Student: The target is an acetyltransferase from Streptomyces, possibly one domain of it: MVGHIAVNSPQPEEEVARLWRETSGDDDSHIGVLARLFVAREARKASVGKLLMEAATAFARERHLRLVLEVLTKDAAAIRLYERLGWQRIGEAVHTFGGKQVDAVCFVAPA

The starting design is a 71-residue minibinder: MLLKDEIKDGYRVIEIQVGNDFYVFVLKPDVKPDLAYYYLDAVRKLPNELPLDNKEYEKLFAKYLKEALNQ

The two are predicted to dock like this:
């Protein structure tokens, strides 16, 4: 396996879904949370990330979902990809994981 | 449910839906597609709460994949 992605139903604790509901008025049945994006180091130059994002976007269109995601602020490569694809920043989240705070940026897919 | 299994740009792209959740796996074309179900089991065990960095992801995924393959 050289990469994967998921589209999940929103969970109550997910900040990105809350931010988008408050901004748009959309309900959870029209929101998909994009998660589990991974591209293996040996596959990064092969545009596997774009293949994954295209598949998730096509699924969302077919199901009438607006995609949202959280990404660690330190993940510059992923942020650059999302911005190049036209995703919009809609806020930030702070999580505690293993006793440490981690900062995330929240994005929504282009309309 | 398996939604799609196709070759695109020299990779095997497998799409699986589980309830309301959707998963895409990109494999090298010589990899057996049935391995995607073991990858699915592994990925579904990962925490949903936040994105993992790649190093933490690889460790957890390798652990859960090994567990799935040993069943």
């Amino acid at each position: 396996m050289v990469g994967h992605i998921a589209v999940n139903s929103p969970q109550p604790e997910e900040e990105v879904a809350r931010l988008w509901r408050e901004t748009s008025g959309d309900d959870d049945s029209h929101i998909g949370v994009l998660a589990r994006l991974f591209v293996a180091r040996e596959a990064r130059k092969a545009s596997v990330g774009k293949l994954l994002m295209e598949a998730a976007t096509a699924f969302a269109r077919e199901r009438h979902l607006r995609l949202v995601l959280e990404v660690l602020t330190k993940d510059a490569a992923a942020i650059r990809l999302y911005e190049r694809l036209g995703w919009q920043r809609i806020g930030e989240a702070v999580h505690t994981f293993g006793g440490k705070q981690v900062d995330a940026v929240c994005f929504v897919a282009p309309a | 449910m398996l939604l799609k299994d196709e070759i695109k740009d020299g990779y095997r792209v497998i799409e699986i839906q589980v309830g309301n959740d959707f998963y895409v796996f990109v494999l090298k074309p010589d990899v057996k597609p049935d391995l995607a179900y073991y990858y699915l089991d592994a990925v579904r065990k990962l925490p949903n709460e936040l994105p993992l960095d790649n190093k933490e992801y690889e460790k957890l995924f390798a652990k859960y994949l090994k567990e799935a393959l040993n069943q």

Where do they meet?

Tutor: The binder's third strand pairs with the target's strand from Val2 to Val7, and a binder loop lies by target Arg36. All structures and binding changes here are computed, not measured. Each variant is compared with the template, the best design so far.

Student: Take the binder's valine 24 to lysine, valine 26 to tryptophan, lysine 28 to tryptophan and phenylalanine 61 to leucine. Both valines sit against target Leu52, Lys28 against target Val2, and Phe61 against target Met1. Would this improve the template?

Tutor: No, a predicted setback. The pose shifts, and binder Lys8 and Asp9 leave target Leu51. Charge and bulk may suit this hydrophobic patch poorly.

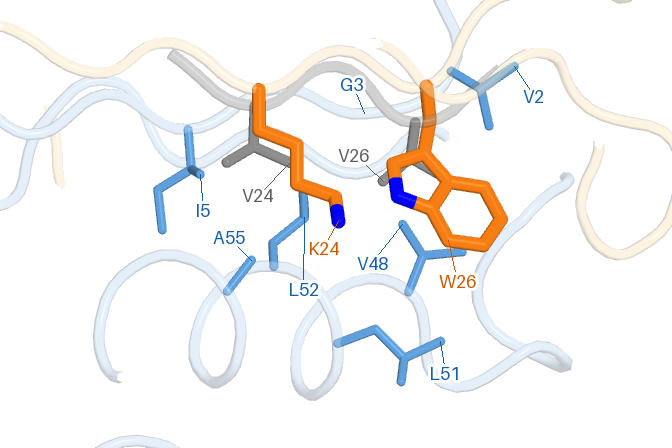
Valine 26 to tryptophan and valine 24 to lysine near target Val48 and Leu52, with old side chains gray, new ones orange and target residues blue. These views use one predicted model apiece and draw its polar contacts as dashes; some don't hold up in repeat predictions, and the text doesn't count them.

Student: Is asparagine 20 to serine with phenylalanine 22 to asparagine favourable? Asn20 grazes target Ser9; Phe22 meets target Val7 and Phe59.

Tutor: Neutral, as modelled. Ser20 hydrogen-bonds to Ser9, perhaps offsetting lost packing on Val7, and the strands stay paired.

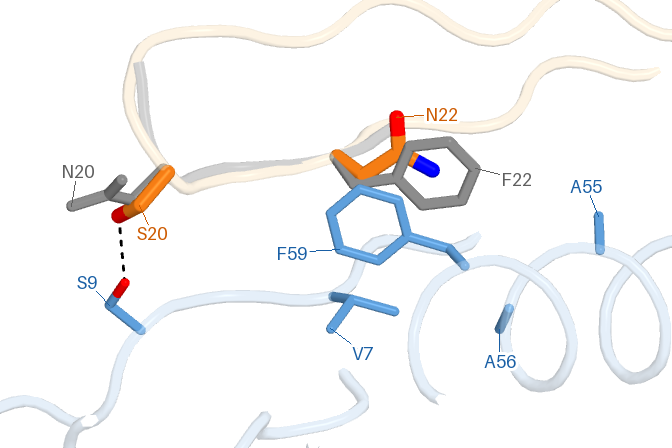
Phenylalanine 22 to asparagine and asparagine 20 to serine near target Val7, Ser9 and Phe59.

Student: Glutamate 49 to isoleucine and asparagine 54 to aspartate: good idea or bad? Glu49 only brushes target His95, and Asn54 target Phe38 and Arg44.

Tutor: Good idea; predicted affinity rises, making this the template. Ile49 nestles against target Glu70, Leu72 and His95, while Asp54 forms salt bridges with target Arg41 and Arg44. Either could be responsible.

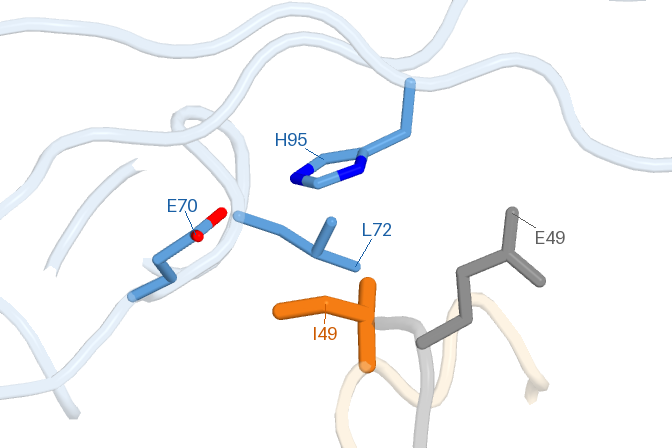
Glutamate 49 to isoleucine near target Glu70, Leu72 and His95, with the old binder overlaid on the new pose.

Student: What about aspartate 21 to asparagine, leucine 27 to phenylalanine, tyrosine 39 to methionine and arginine 44 to lysine? Asp21 hydrogen-bonds to target Asn8, Leu27 and Tyr39 touch target Met1, and binder Arg44 skims target Arg36.

Tutor: A predicted step back. Both Met1 contacts survive, but Asn21 lacks the hydrogen bond to Asn8, which may contribute.

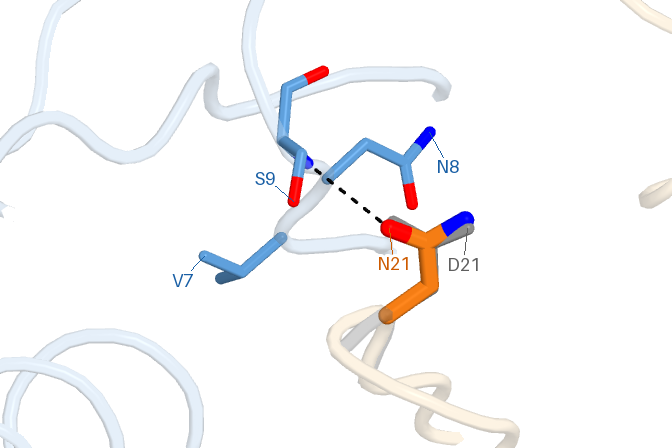
Aspartate 21 to asparagine near target Val7, Asn8 and Ser9.

Student: Is glutamate 58 to aspartate favourable? In this template, the helix residue has no lasting target contact.

Tutor: Yes, favourable in the prediction, and it is carried forward. Asp58 makes no steady contact either. Binder Arg44 gains a backbone hydrogen bond to target Arg36, but the contacts offer no direct explanation.

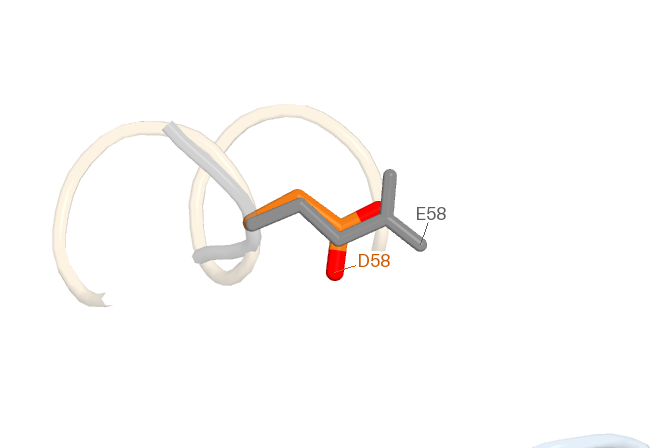
Glutamate 58 to aspartate, with no target residue close enough to draw.

Student: Leucine 46 to glutamine with aspartate 54 to tyrosine, good or bad? Leu46's backbone bonds to target Arg36, and Asp54 pairs with target Arg44.

Tutor: Bad; predicted binding drops sharply. Gln46 keeps its bond, while Tyr54 trades the salt bridge for packing on target Phe38. Binder Arg44 loses Arg36, so the loop may be unsettled.

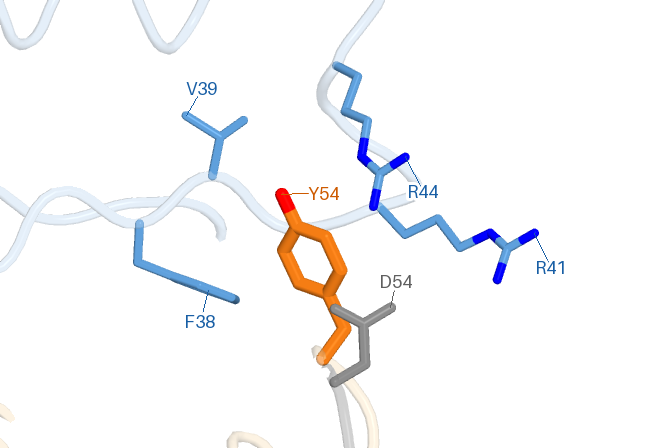
Aspartate 54 to tyrosine near target Phe38, Arg41 and Arg44.

Student: Would valine 13 to isoleucine, tyrosine 23 to leucine, leucine 50 to phenylalanine and aspartate 54 to glutamate improve things? On the target, the old residues respectively graze Leu51, hydrogen-bond to Asn8, rest on Arg36 and Phe38, and pair with Arg44.

Tutor: No, the modelled result is worse. Leu23 cannot make tyrosine's hydrogen bond, and Phe50 moves off Phe38. Glu54 reaches target Arg41 but also nears target Glu42, where like charges may repel.

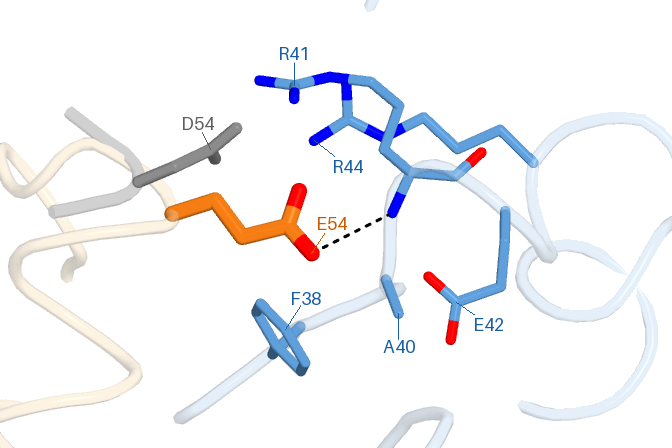
Aspartate 54 to glutamate near target Arg41, Glu42 and Arg44.

Student: Is leucine 46 to methionine favourable, given that backbone bond to target Arg36?

Tutor: Neither favourable nor harmful, by prediction. The bond remains, and methionine probably serves as a similar hydrophobic side chain.

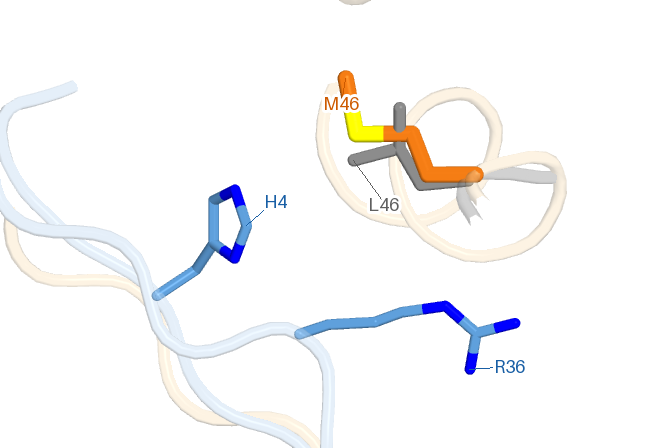
Leucine 46 to methionine near target His4 and Arg36.

Student: And leucine 46 to glutamate, beside the same arginine: good idea?

Tutor: Bad idea; computed affinity falls steeply. Despite its opposite charge, Glu46 hardly reaches target Arg36, and binder Arg44 and Leu50 lose it. Together with the glutamine variant, this suggests that a hydrophobic residue here holds the loop in shape.

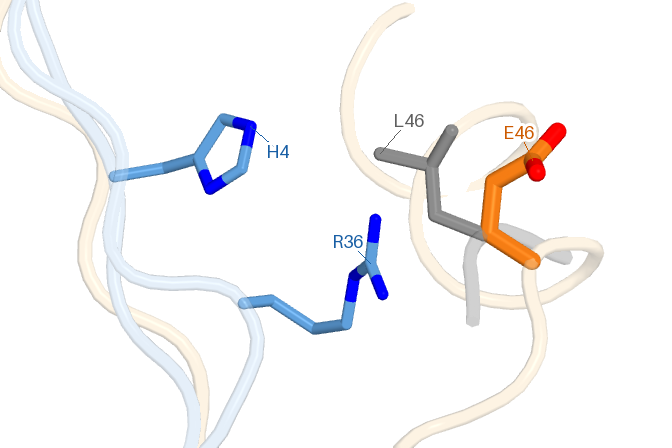
Leucine 46 to glutamate near target His4 and Arg36.

Student: Would glutamine 17 to glutamate with aspartate 54 to leucine be an improvement? Gln17 hydrogen-bonds to target Arg63, and Asp54 still pairs with target Arg44.

Tutor: No, a lateral change in the prediction. Glu17 gains a salt bridge with Arg63, while Leu54 gives one up and leans on target Arg41. The effects may cancel, or both be small.

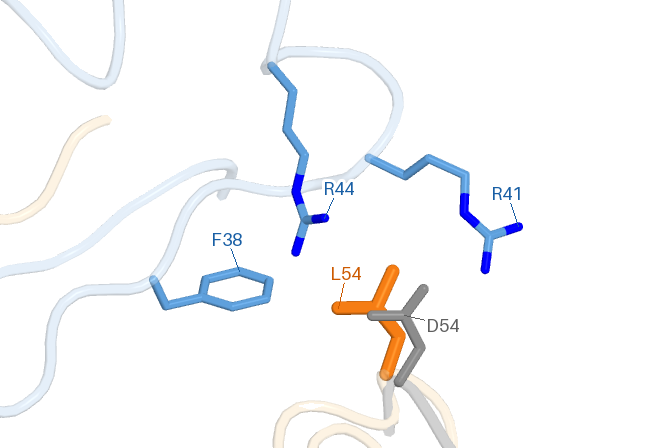
Aspartate 54 to leucine near target Phe38, Arg41 and Arg44.

Student: How favourable are lysine 8 to histidine, proline 47 to lysine, leucine 52 to phenylalanine and tyrosine 57 to leucine together? On the target, Lys8 touches Leu51, Pro47 brushes Arg36, binder Leu52 meets Leu72, and Tyr57 hydrogen-bonds to His4 and lies against Phe38.

Tutor: Strongly unfavourable, as computed. Leu57 loses its hold on the target, Phe52 moves to target Phe97, and binder Val43 and Arg44 release Arg36. Losing the tyrosine's ring and hydroxyl is a plausible cause, though not isolated.

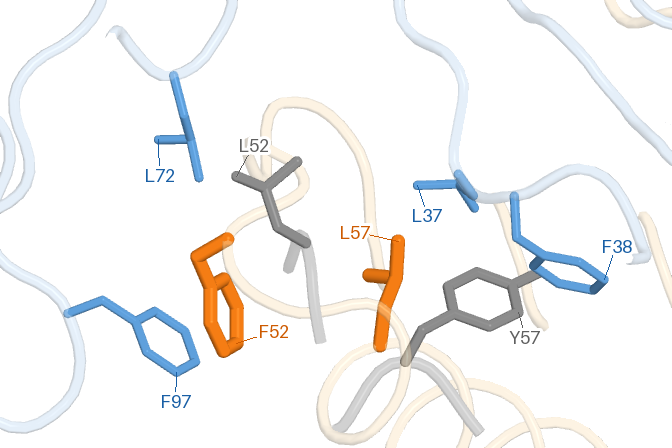
Leucine 52 to phenylalanine and tyrosine 57 to leucine near target Phe38, Leu72 and Phe97, with the old binder overlaid on the new pose.

Student: Valine 31 to glutamate, aspartate 41 to glutamate, isoleucine 49 back to glutamate and proline 51 to valine: good or bad? Only Ile49 has steady contacts, around target Leu72 and Phe97.

Tutor: Good; predicted binding strengthens, and this becomes the template. Glu31 hydrogen-bonds to target Met1's backbone, Glu49 forms a salt bridge with target Arg36, and Glu41 stays clear. Val51 touches Phe97 and binder Leu50 takes over Leu72, so the loop seems to satisfy both charged and hydrophobic partners.

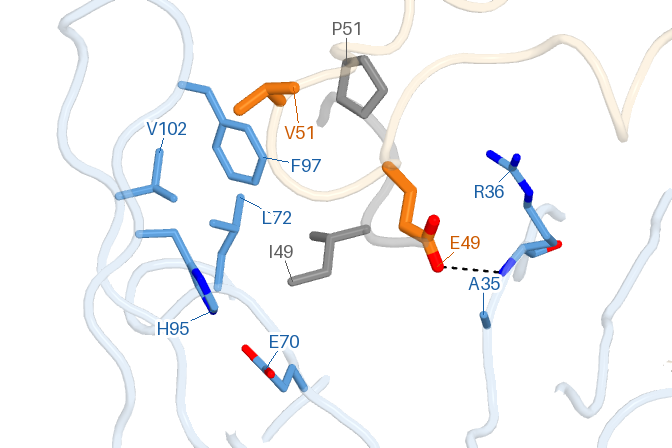
Isoleucine 49 to glutamate and proline 51 to valine near target Arg36, Leu72 and Phe97.

Student: Would phenylalanine 22 to leucine with phenylalanine 25 to histidine beat that? Phe22 touches target Val7 and Phe59; Phe25 touches target Met1 and His4.

Tutor: No, a modelled setback, although those contacts persist. Since position 22 tolerates asparagine in another variant, the more polar His25 is the likelier cause.

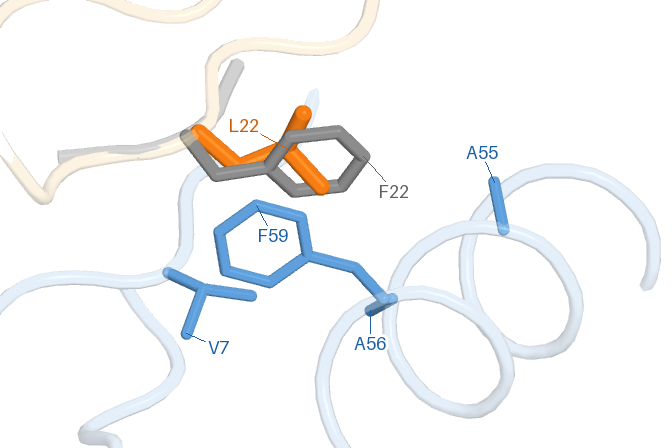
Phenylalanine 22 to leucine near target Val7 and Phe59.

Student: Are leucine 3, aspartate 9 and aspartate 58, each to tyrosine, favourable with phenylalanine 61 to valine? Leu3 grazes target Phe59, Asp9 hydrogen-bonds to target Ser47, Asp58 is free, and Phe61 meets target Met1.

Tutor: Unfavourable, the prediction says. Tyr58 reaches Met1 and target Phe38, but Tyr9 loses the Ser47 bond and little Val61 scarcely reaches Met1. Those losses may outweigh the gains.

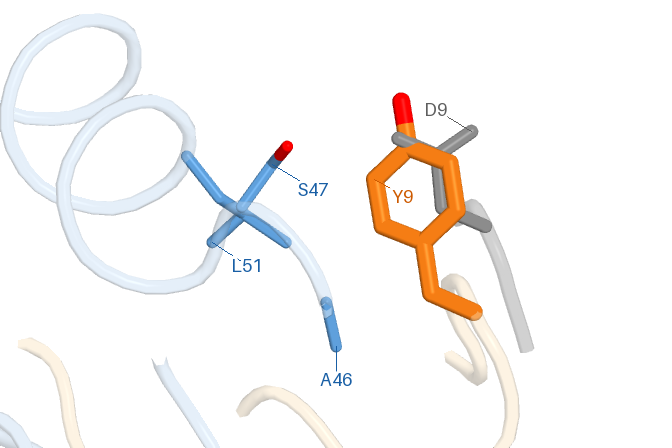
Aspartate 9 to tyrosine near target Ala46, Ser47 and Leu51.

Student: Valine 51 to alanine, where valine rests on target Phe97: good idea?

Tutor: Neither good nor bad; predicted binding holds steady. Ala51 still touches Phe97, and binder Leu50 joins it, perhaps compensating.

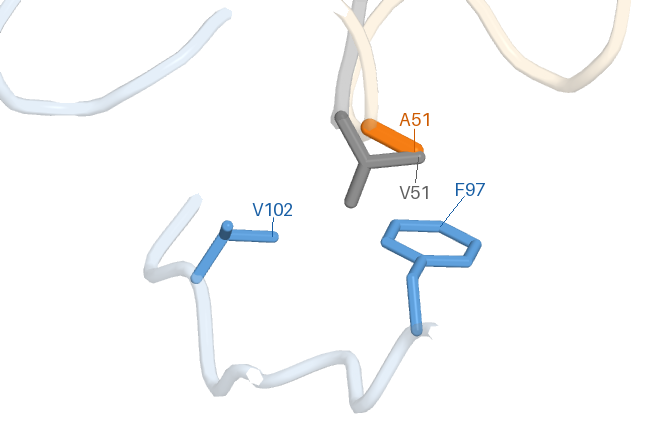
Valine 51 to alanine near target Phe97 and Val102.

Student: Would valine 51 to glutamate, against that same ring, improve the template?

Tutor: No, another predicted lateral move. Glu51 and binder Leu50 both touch Phe97, suggesting that this position accepts varied side chains.

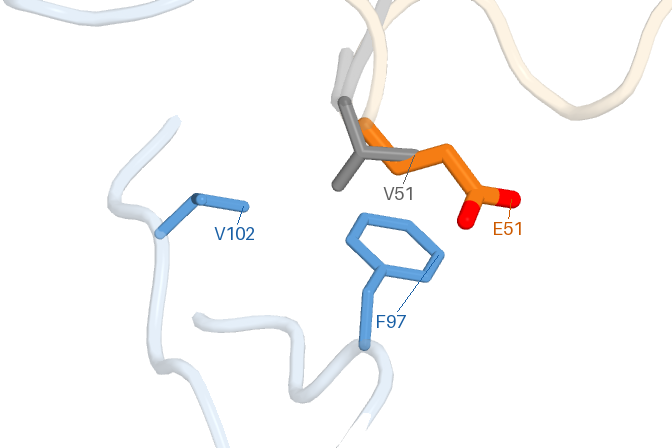
Valine 51 to glutamate near target Phe97 and Val102.

Student: Which design is best overall?

Tutor: The one carrying Glu31, Glu41, Val51, Asp54 and Asp58. It is predicted to bind far better than the start, with a confidently modelled interface: MLLKDEIKDGYRVIEIQVGNDFYVFVLKPDEKPDLAYYYLEAVRKLPNELVLDDKEYDKLFAKYLKEALNQ

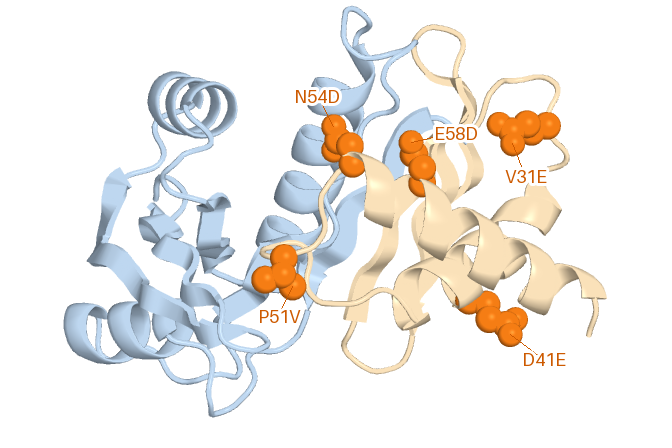
The final complex, with the target pale blue, the binder pale orange and side chains that differ from the start as orange spheres.

Student: So what does this target want?

Tutor: The predictions favour a paired binder strand with compact hydrophobics at 24 and 26 and phenylalanine at 25. Around it, they favour Asp9 at target Ser47, Asp21 at target Asn8, Glu31 and Phe61 at target Met1, and Tyr57 at target His4, though these preferences come from combined swaps.

The clearest preference is leucine or methionine at 46, in the loop that holds target Arg36, where Glu49 supplies a complementary charge. Aspartate is favoured at 58, and 51 is permissive. Avoid glutamate and probably glutamine at 46, and be wary of charge or bulk at 24 and 26.